Scientist: Which surface does this minibinder cover? The target is a Knr4/Smi1-like domain-containing protein from Actinomycetes, and the binder has 77 residues.

Target: MTDSGLTAGELRDLLDRIARTHGCSVLPPTGGAVAGRGHRVPDNLREFYQLCGGAWLFRDAPYQWRVCGPDDLVPASPRLLTEAIAREIETEVPADLTNGCYVIADGGGAATDPHIVIDLHPTRAGRCYLVGWDTYGLVGEMPVVATSVLELLRWLLSTDGANPTLAPTQGDAYDQA

Starting binder: GPLTFAELREILRELMQRVGEARAAARTDEDRRKVRRVFNVVDGAVATLTRDGSVAPEDLAEAERLVAELDRDLGLR

Predicted starting complex, target first:
Amino acid sequence: MTDSGLTAGELRDLLDRIARTHGCSVLPPTGGAVAGRGHRVPDNLREFYQLCGGAWLFRDAPYQWRVCGPDDLVPASPRLLTEAIAREIETEVPADLTNGCYVIADGGGAATDPHIVIDLHPTRAGRCYLVGWDTYGLVGEMPVVATSVLELLRWLLSTDGANPTLAPTQGDAYDQA
Amino acid sequence: GPLTFAELREILRELMQRVGEARAAARTDEDRRKVRRVFNVVDGAVATLTRDGSVAPEDLAEAERLVAELDRDLGLR
């Protein structure tokens, strides 16, 4: 699968469209992403951060989104799991896909907001999963919504600030891992 | 005995669903402010559960009371 699939021109066009959309904004570039040891930043995510430092989508709608800039692209498990559950996963399932996941989008602060995580494991780099405080790390509850950040932006725009659980998915992350 | 993590999660999930219904039903600025206040209390309980693995019973009871009050104020139940 082509993890970038698309040119920087398509990302630039989409970001220009976002910047013109009511309730949306694109932030200026602030640098590149840093992934942890053994993880890989896919080309289209690297290109995305060359063009912007994140974005805000649908700020006047029921489900706003903050697309994280590089400084906010952080491992997801410390945010979405208790220490006890994280240690259980490390002990029982050390290869679990949550070990490669980083927060790429959230609602801008609320614990109960939906989150999007991006998988930076080398074999899955660029896959994005819709998760929440109550579904993260659970088999069958982590739908794949995109396989690149460009596809993610298109998916987010298609939600139009509505409930993201009603939007189409590409199956569950654990069925594809 | 005390509620388990899974039981607390299910209770808070239900409370947040009811707040979402109230948000959708709110039509005035006063009602939207009421929804936001109750949302913040329930969201705080979720944050506590995620951080600590538990929620104090009095905090859970307060969240339940506020959601019930919100539902009545908006005519949902």

Colleague: The site spans a mostly helical stretch of the target, R79 to I85, and loops carrying A110 to T112, W133 to Y136, L138 and E141. All structures and outcomes here are computed, so experiments might tell a different story. Each mutant is compared with the reference, the best design so far. Initially that is the starting binder, which has no reliable placement on the target.

Scientist: What does D73E do in the binder's helix 3?

Colleague: It is predicted to be neutral, so the reference stays. Glutamate keeps the negative charge on a longer side chain and makes no lasting contact with the target.

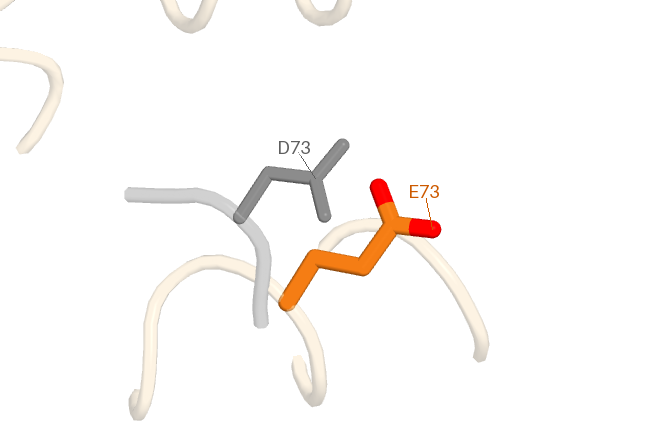
D73E, with the old side chain gray and the new one orange; target residues, otherwise blue, are too distant to appear. These views use one predicted model apiece and draw its polar contacts as dashes; a bond that most other predictions lack is treated as absent in the text.

Scientist: And F39Y, in helix 2?

Colleague: That is predicted to be strongly beneficial, and the mutant becomes the reference. The binder now has a defined placement, with Y39 hydrogen-bonding to target T112. Tyrosine adds only a hydroxyl to the ring, so that bond plausibly helps fix the helix against the loop.

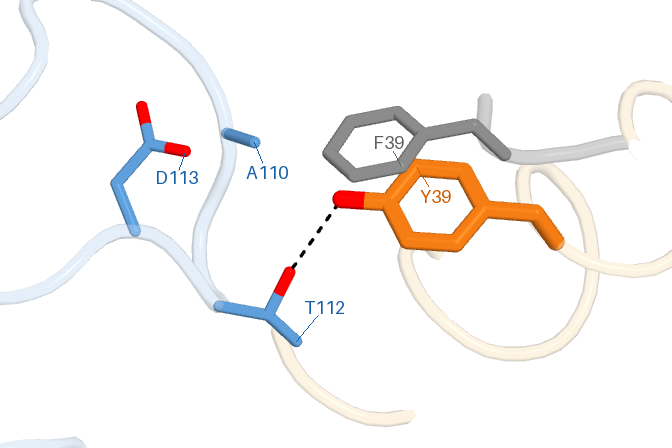
F39Y beside target A110, T112 and D113.

Scientist: What about L49E, further along that helix?

Colleague: It is predicted to be strongly deleterious. Binder L49 only grazes target T82, yet with glutamate the binding mode becomes uncertain. So faint a contact doesn't explain the loss, though the position may need a nonpolar residue.

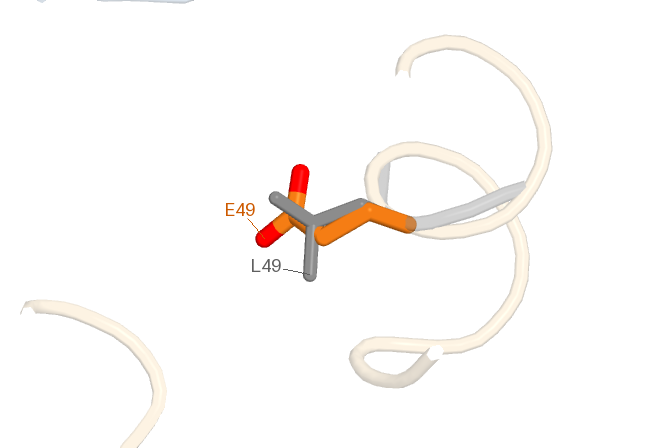
L49E overlaid on the reference pose, with no target residue near enough to show.

Scientist: Suppose we combine F5W+Y39F+V46I?

Colleague: The combination is predicted to be highly deleterious, leaving no dependable placement. In the reference, F5 in helix 1 rests on target L81 and I85, and V46 in helix 2 meets target A111, T112 and W133. Larger residues might crowd those spots, but removing the Y39 hydroxyl, and with it the bond to target T112, could be enough by itself.

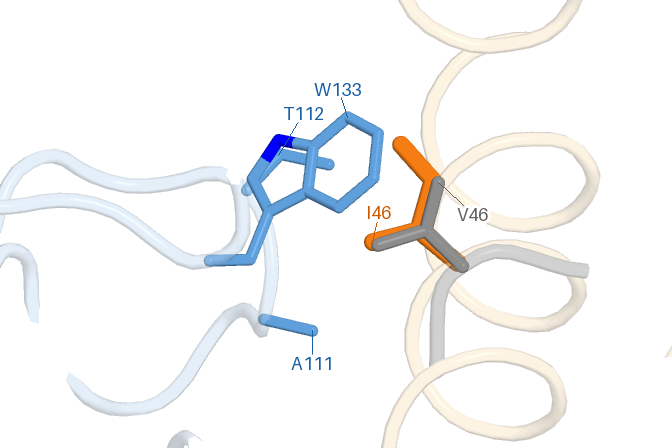
V46I with target A111, T112 and W133.

Scientist: How does D43F fare?

Colleague: This mutation is predicted to be strongly deleterious. D43, in helix 2, hydrogen-bonds to both the backbone and side chain of target T112, whereas the mutant finds no clear position. Phenylalanine cannot make those bonds, and its rigid ring may be too bulky beside the loop.

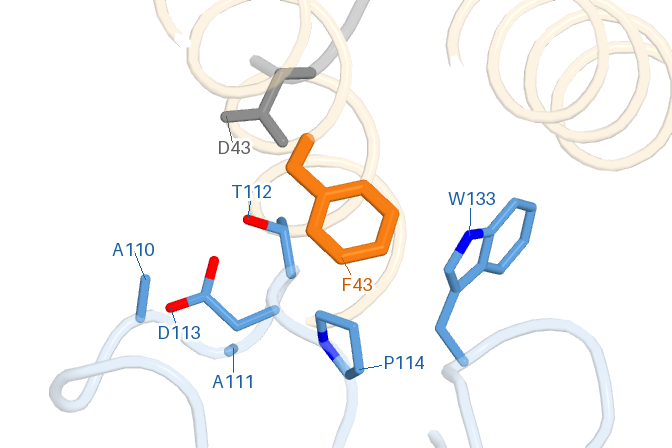
D43F near target A110 to P114 and W133.

Scientist: What happens with Y39R?

Colleague: Arginine there is predicted to be highly deleterious. Where tyrosine bonds to target T112, there is now no trustworthy arrangement. Arginine can donate hydrogen bonds and phenylalanine has a ring, but neither substitutes, which suggests the site prefers a hydroxyl held at tyrosine's particular reach.

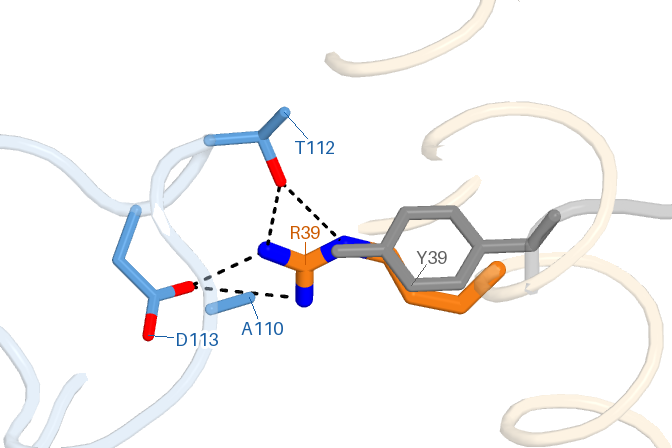
Y39R alongside target A110, T112 and D113.

Scientist: And T50L+D73E?

Colleague: The pair is predicted to be beneficial, and both mutations enter the reference. T50, in helix 2, only skims target R79, L80, T82 and W133, while leucine settles against L80 and W133. Binder F5 also gains contact with target T82. E73 still has no steady partner and was neutral alone in the starting binder, so leucine's nonpolar packing is the likelier cause, though it isn't isolated.

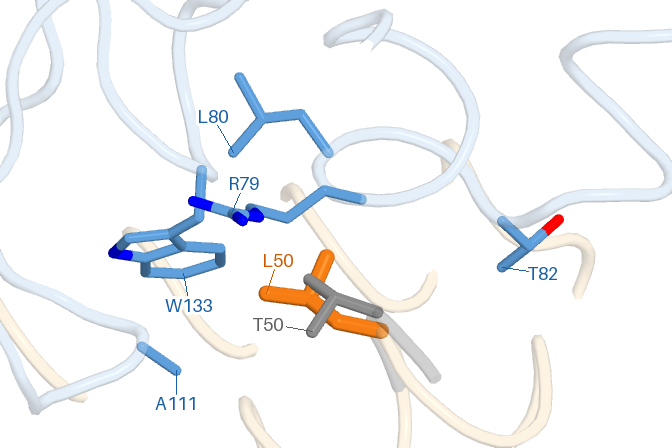
T50L among target R79, L80, T82, A111 and W133.

Scientist: Does reversing a charge with R72E matter?

Colleague: The reversal is predicted to be neutral and isn't kept. Neither side chain at this helix 3 position engages the target consistently, which probably explains the indifference.

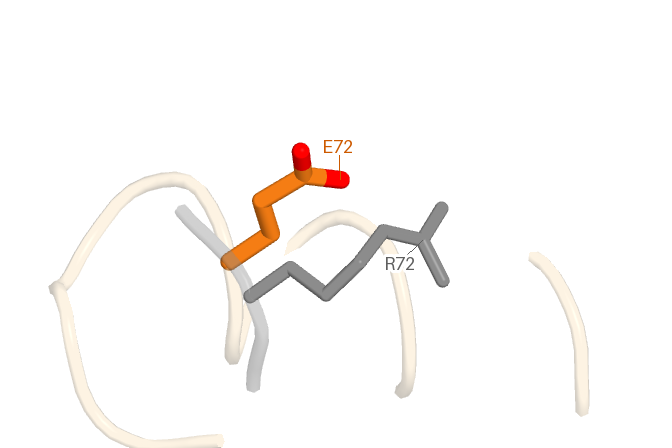
R72E, with no target residue within drawing range.

Scientist: What comes of A6F+N40E+D43E?

Colleague: Together they are predicted to be beneficial, giving a new reference. In helix 1, A6 has no stable contact, but phenylalanine reaches target L81 and I85. Binder position 40 stays uninvolved, while E43 leans on target T112 in place of aspartate's hydrogen bond. Covering more hydrophobic surface is a reasonable explanation, but no single mutation can take the credit.

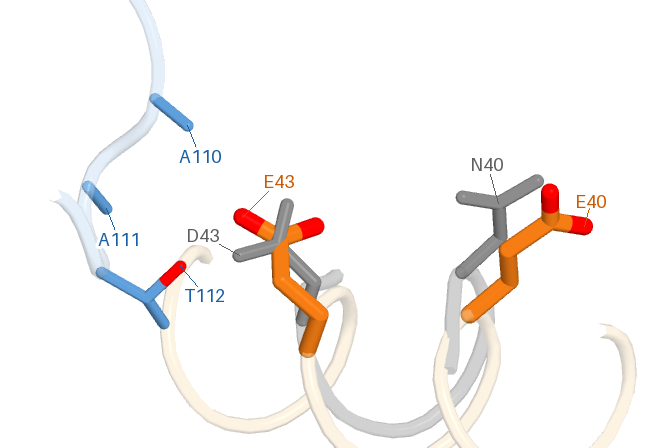
D43E and N40E with target A110, A111 and T112.

Scientist: How about L12F+R13Q+M16L, all in helix 1?

Colleague: That set is predicted to be strongly deleterious. F12 lies against target W133 as L12 does, L16 firms up methionine's faint contact with T112 and W133, and binder E43 gains a hydrogen bond to the backbone of target A111. However, Q13, though touching target W133 and D134, lacks arginine's salt bridges to D134 and E141. Losing that charge pairing may outweigh the added contacts.

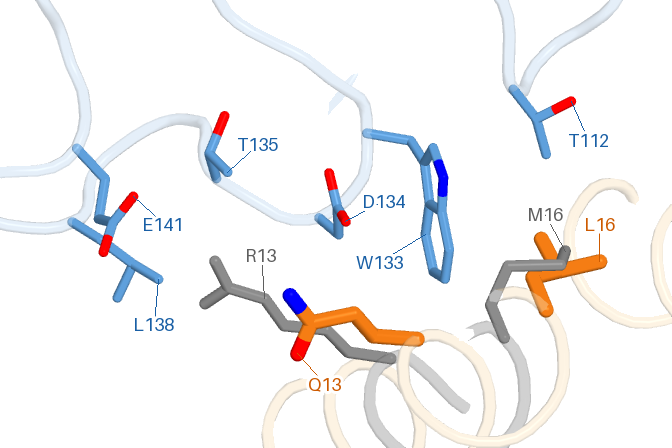
R13Q and M16L with target residues including T112, W133, D134 and E141.

Scientist: What is the effect of F5Y+E43K?

Colleague: It is predicted to be highly deleterious. Y5 keeps phenylalanine's contacts with target L81, T82 and I85 and adds a hydrogen bond to the L80 backbone. But K43 hardly reaches target T112, where glutamate packs, and binder F6 and L50 lose target L81 and L80, respectively. Either mutation might shift the binder, so a new hydrogen bond need not mean a better fit.

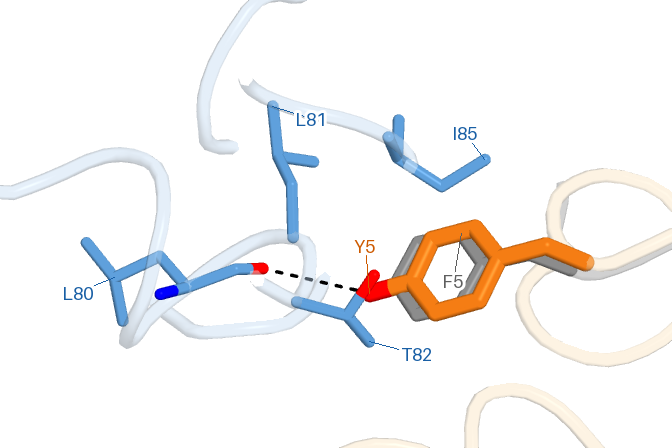
F5Y beside target L80, L81, T82 and I85.

Scientist: And R13Y+V46W+L50I?

Colleague: These are predicted to be strongly deleterious, with no settled binding mode. Tyrosine cannot replace the R13 salt bridges. Tryptophan may overfill valine's space against target T112 and W133, and isoleucine reshapes the side chain that meets target L80, A111 and W133. Their separate effects are unknown.

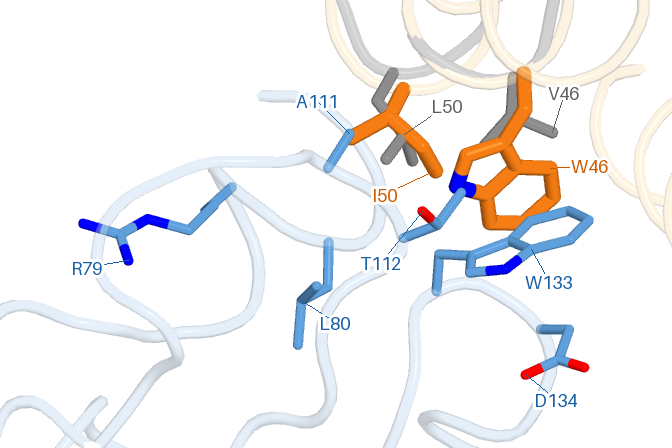
L50I and V46W overlaid on the reference pose, near target L80, A111, T112 and W133.

Scientist: Where does F6I+L12Y+L50G lead?

Colleague: The trio is predicted to be highly deleterious, and the binder's position becomes unclear. Glycine removes the side chain resting on target L80, A111 and W133, and it tends to destabilize helices. The mutant also gives up the ring on target L81 and I85, and puts a larger, more polar residue where binder L12 meets W133. Any of these could contribute.

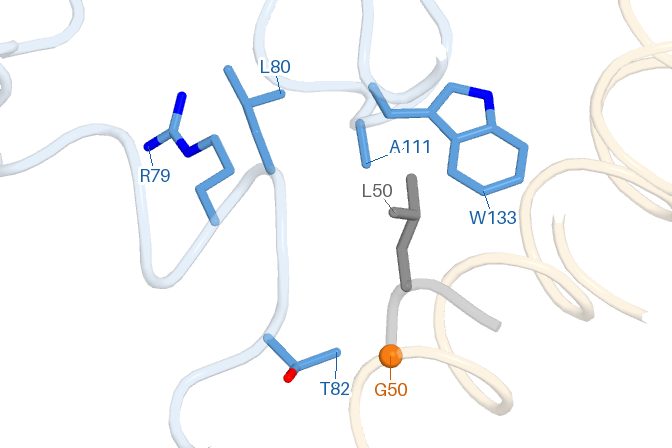
L50G with target R79, L80, T82, A111 and W133.

Scientist: What does L49I do?

Colleague: This swap is predicted to be neutral, so leucine stays. Both side chains just brush target T82, consistent with a peripheral position that accepts a similarly sized aliphatic residue.

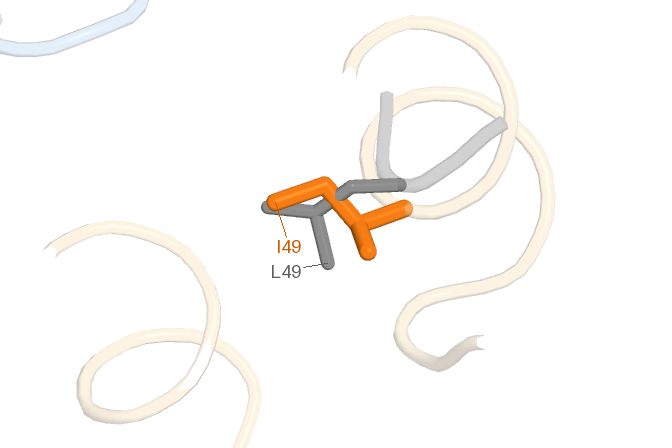
L49I, with no target residue close enough to appear.

Scientist: How does F5W+R13Y+L50M turn out?

Colleague: It is predicted to be strongly deleterious, and no convincing placement emerges. The R13 salt bridges are again removed, while the residues covering target L81, T82 and I85, and L80, A111 and W133, change shape. Lost charge pairing is a suspect, but W5 and M50 can't be judged separately.

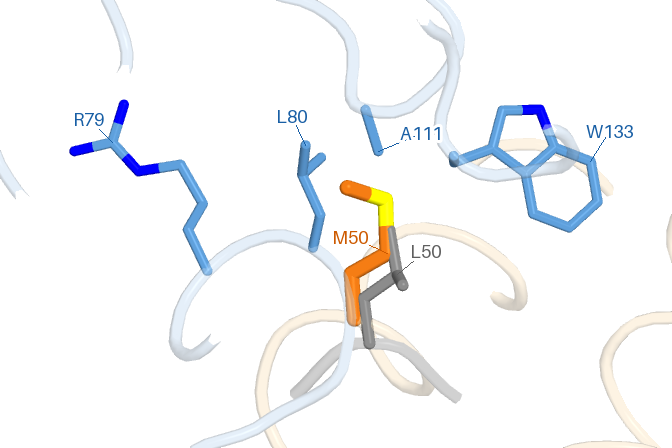
L50M near target R79, L80, A111 and W133.

Scientist: And L49F?

Colleague: Phenylalanine here is predicted to be deleterious. It trades leucine's glancing contact with target T82 for packing on W133, but binder F5 loses target T82, F6 loses L81 and E43 loses T112. Accommodating the ring seems to pull the binder off its other contacts.

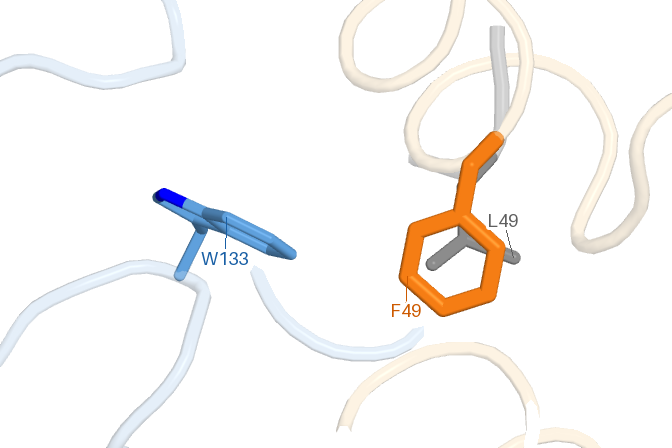
L49F beside target W133.

Scientist: What about E10K+E43L?

Colleague: The two together are predicted to be neutral, and neither is carried forward. In helix 1, K10 gives up glutamate's marginal contact with target L138, while L43 rests on target T112 much as E43 does. That suggests position 43 can manage without a negative charge in this reference.

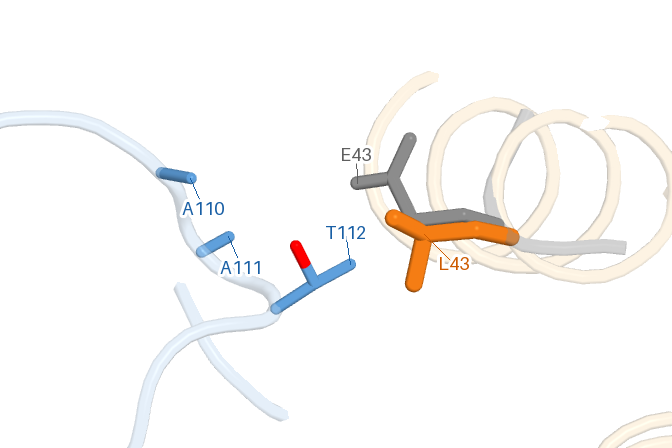
E43L with target A110, A111 and T112.

Scientist: And R9V+R13F?

Colleague: That pair is predicted to be strongly deleterious, leaving the binding mode unresolved. R9, in helix 1, hydrogen-bonds to the backbone of target W133 and Y136 and lies along W133 and D134, while R13 pairs with D134 and E141. Valine and phenylalanine can supply none of those polar interactions, which probably accounts for the loss.

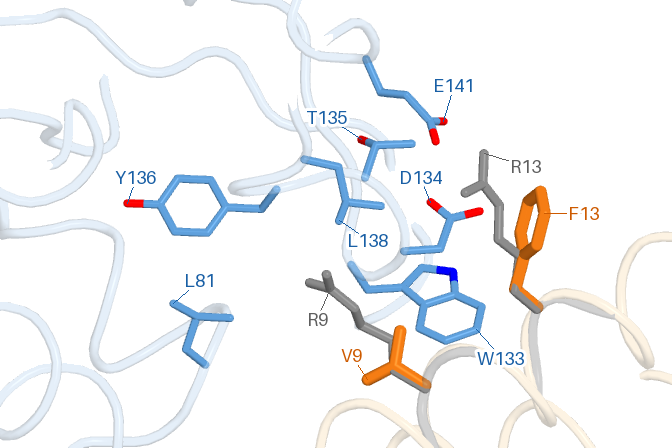
R13F and R9V overlaid on the reference pose, near target W133, D134, Y136 and E141.

Scientist: Which design is best overall?

Colleague: The reference carrying A6F+F39Y+N40E+D43E+T50L+D73E. It is predicted to be far better than the start, and its interface is modelled with confidence.

Final binder: GPLTFFELREILRELMQRVGEARAAARTDEDRRKVRRVYEVVEGAVATLLRDGSVAPEDLAEAERLVAELDRELGLR

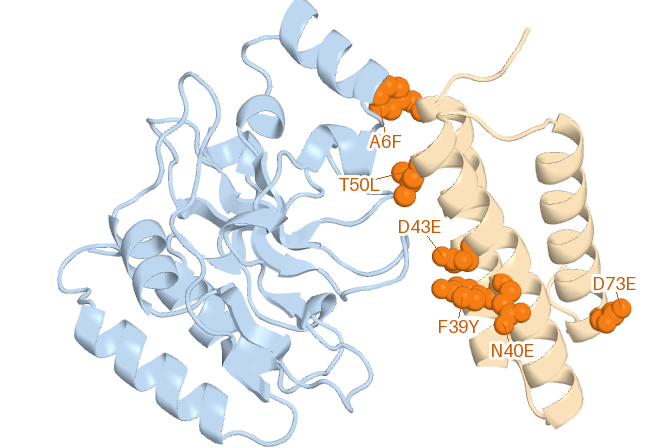
The final complex, with the target pale blue, the binder pale orange and side chains that differ from the start as orange spheres.

Scientist: So what does this target want from a binder?

Colleague: The predictions favor hydrophobic packing from helices 1 and 2, supported by specific polar contacts. Binder F5 and F6 lay aromatic rings over target L81 and I85, while aliphatic L12, V46 and L50 gather around target W133, with L50 also reaching L80. Arginines at binder positions 9 and 13 serve the loop backbone and the acidic D134 and E141, although they are only ever replaced alongside other mutations. The clearest single preference is tyrosine at 39, bonding to target T112. Nearby, binder position 43 accepts aspartate, glutamate or leucine.

The predictions disfavor removing those arginines or the Y39 hydroxyl, placing phenylalanine at 43 or 49, and putting glutamate at 49. The mutations in helix 3 make little difference on their own, and an added contact seems to offer little when established ones are lost with it.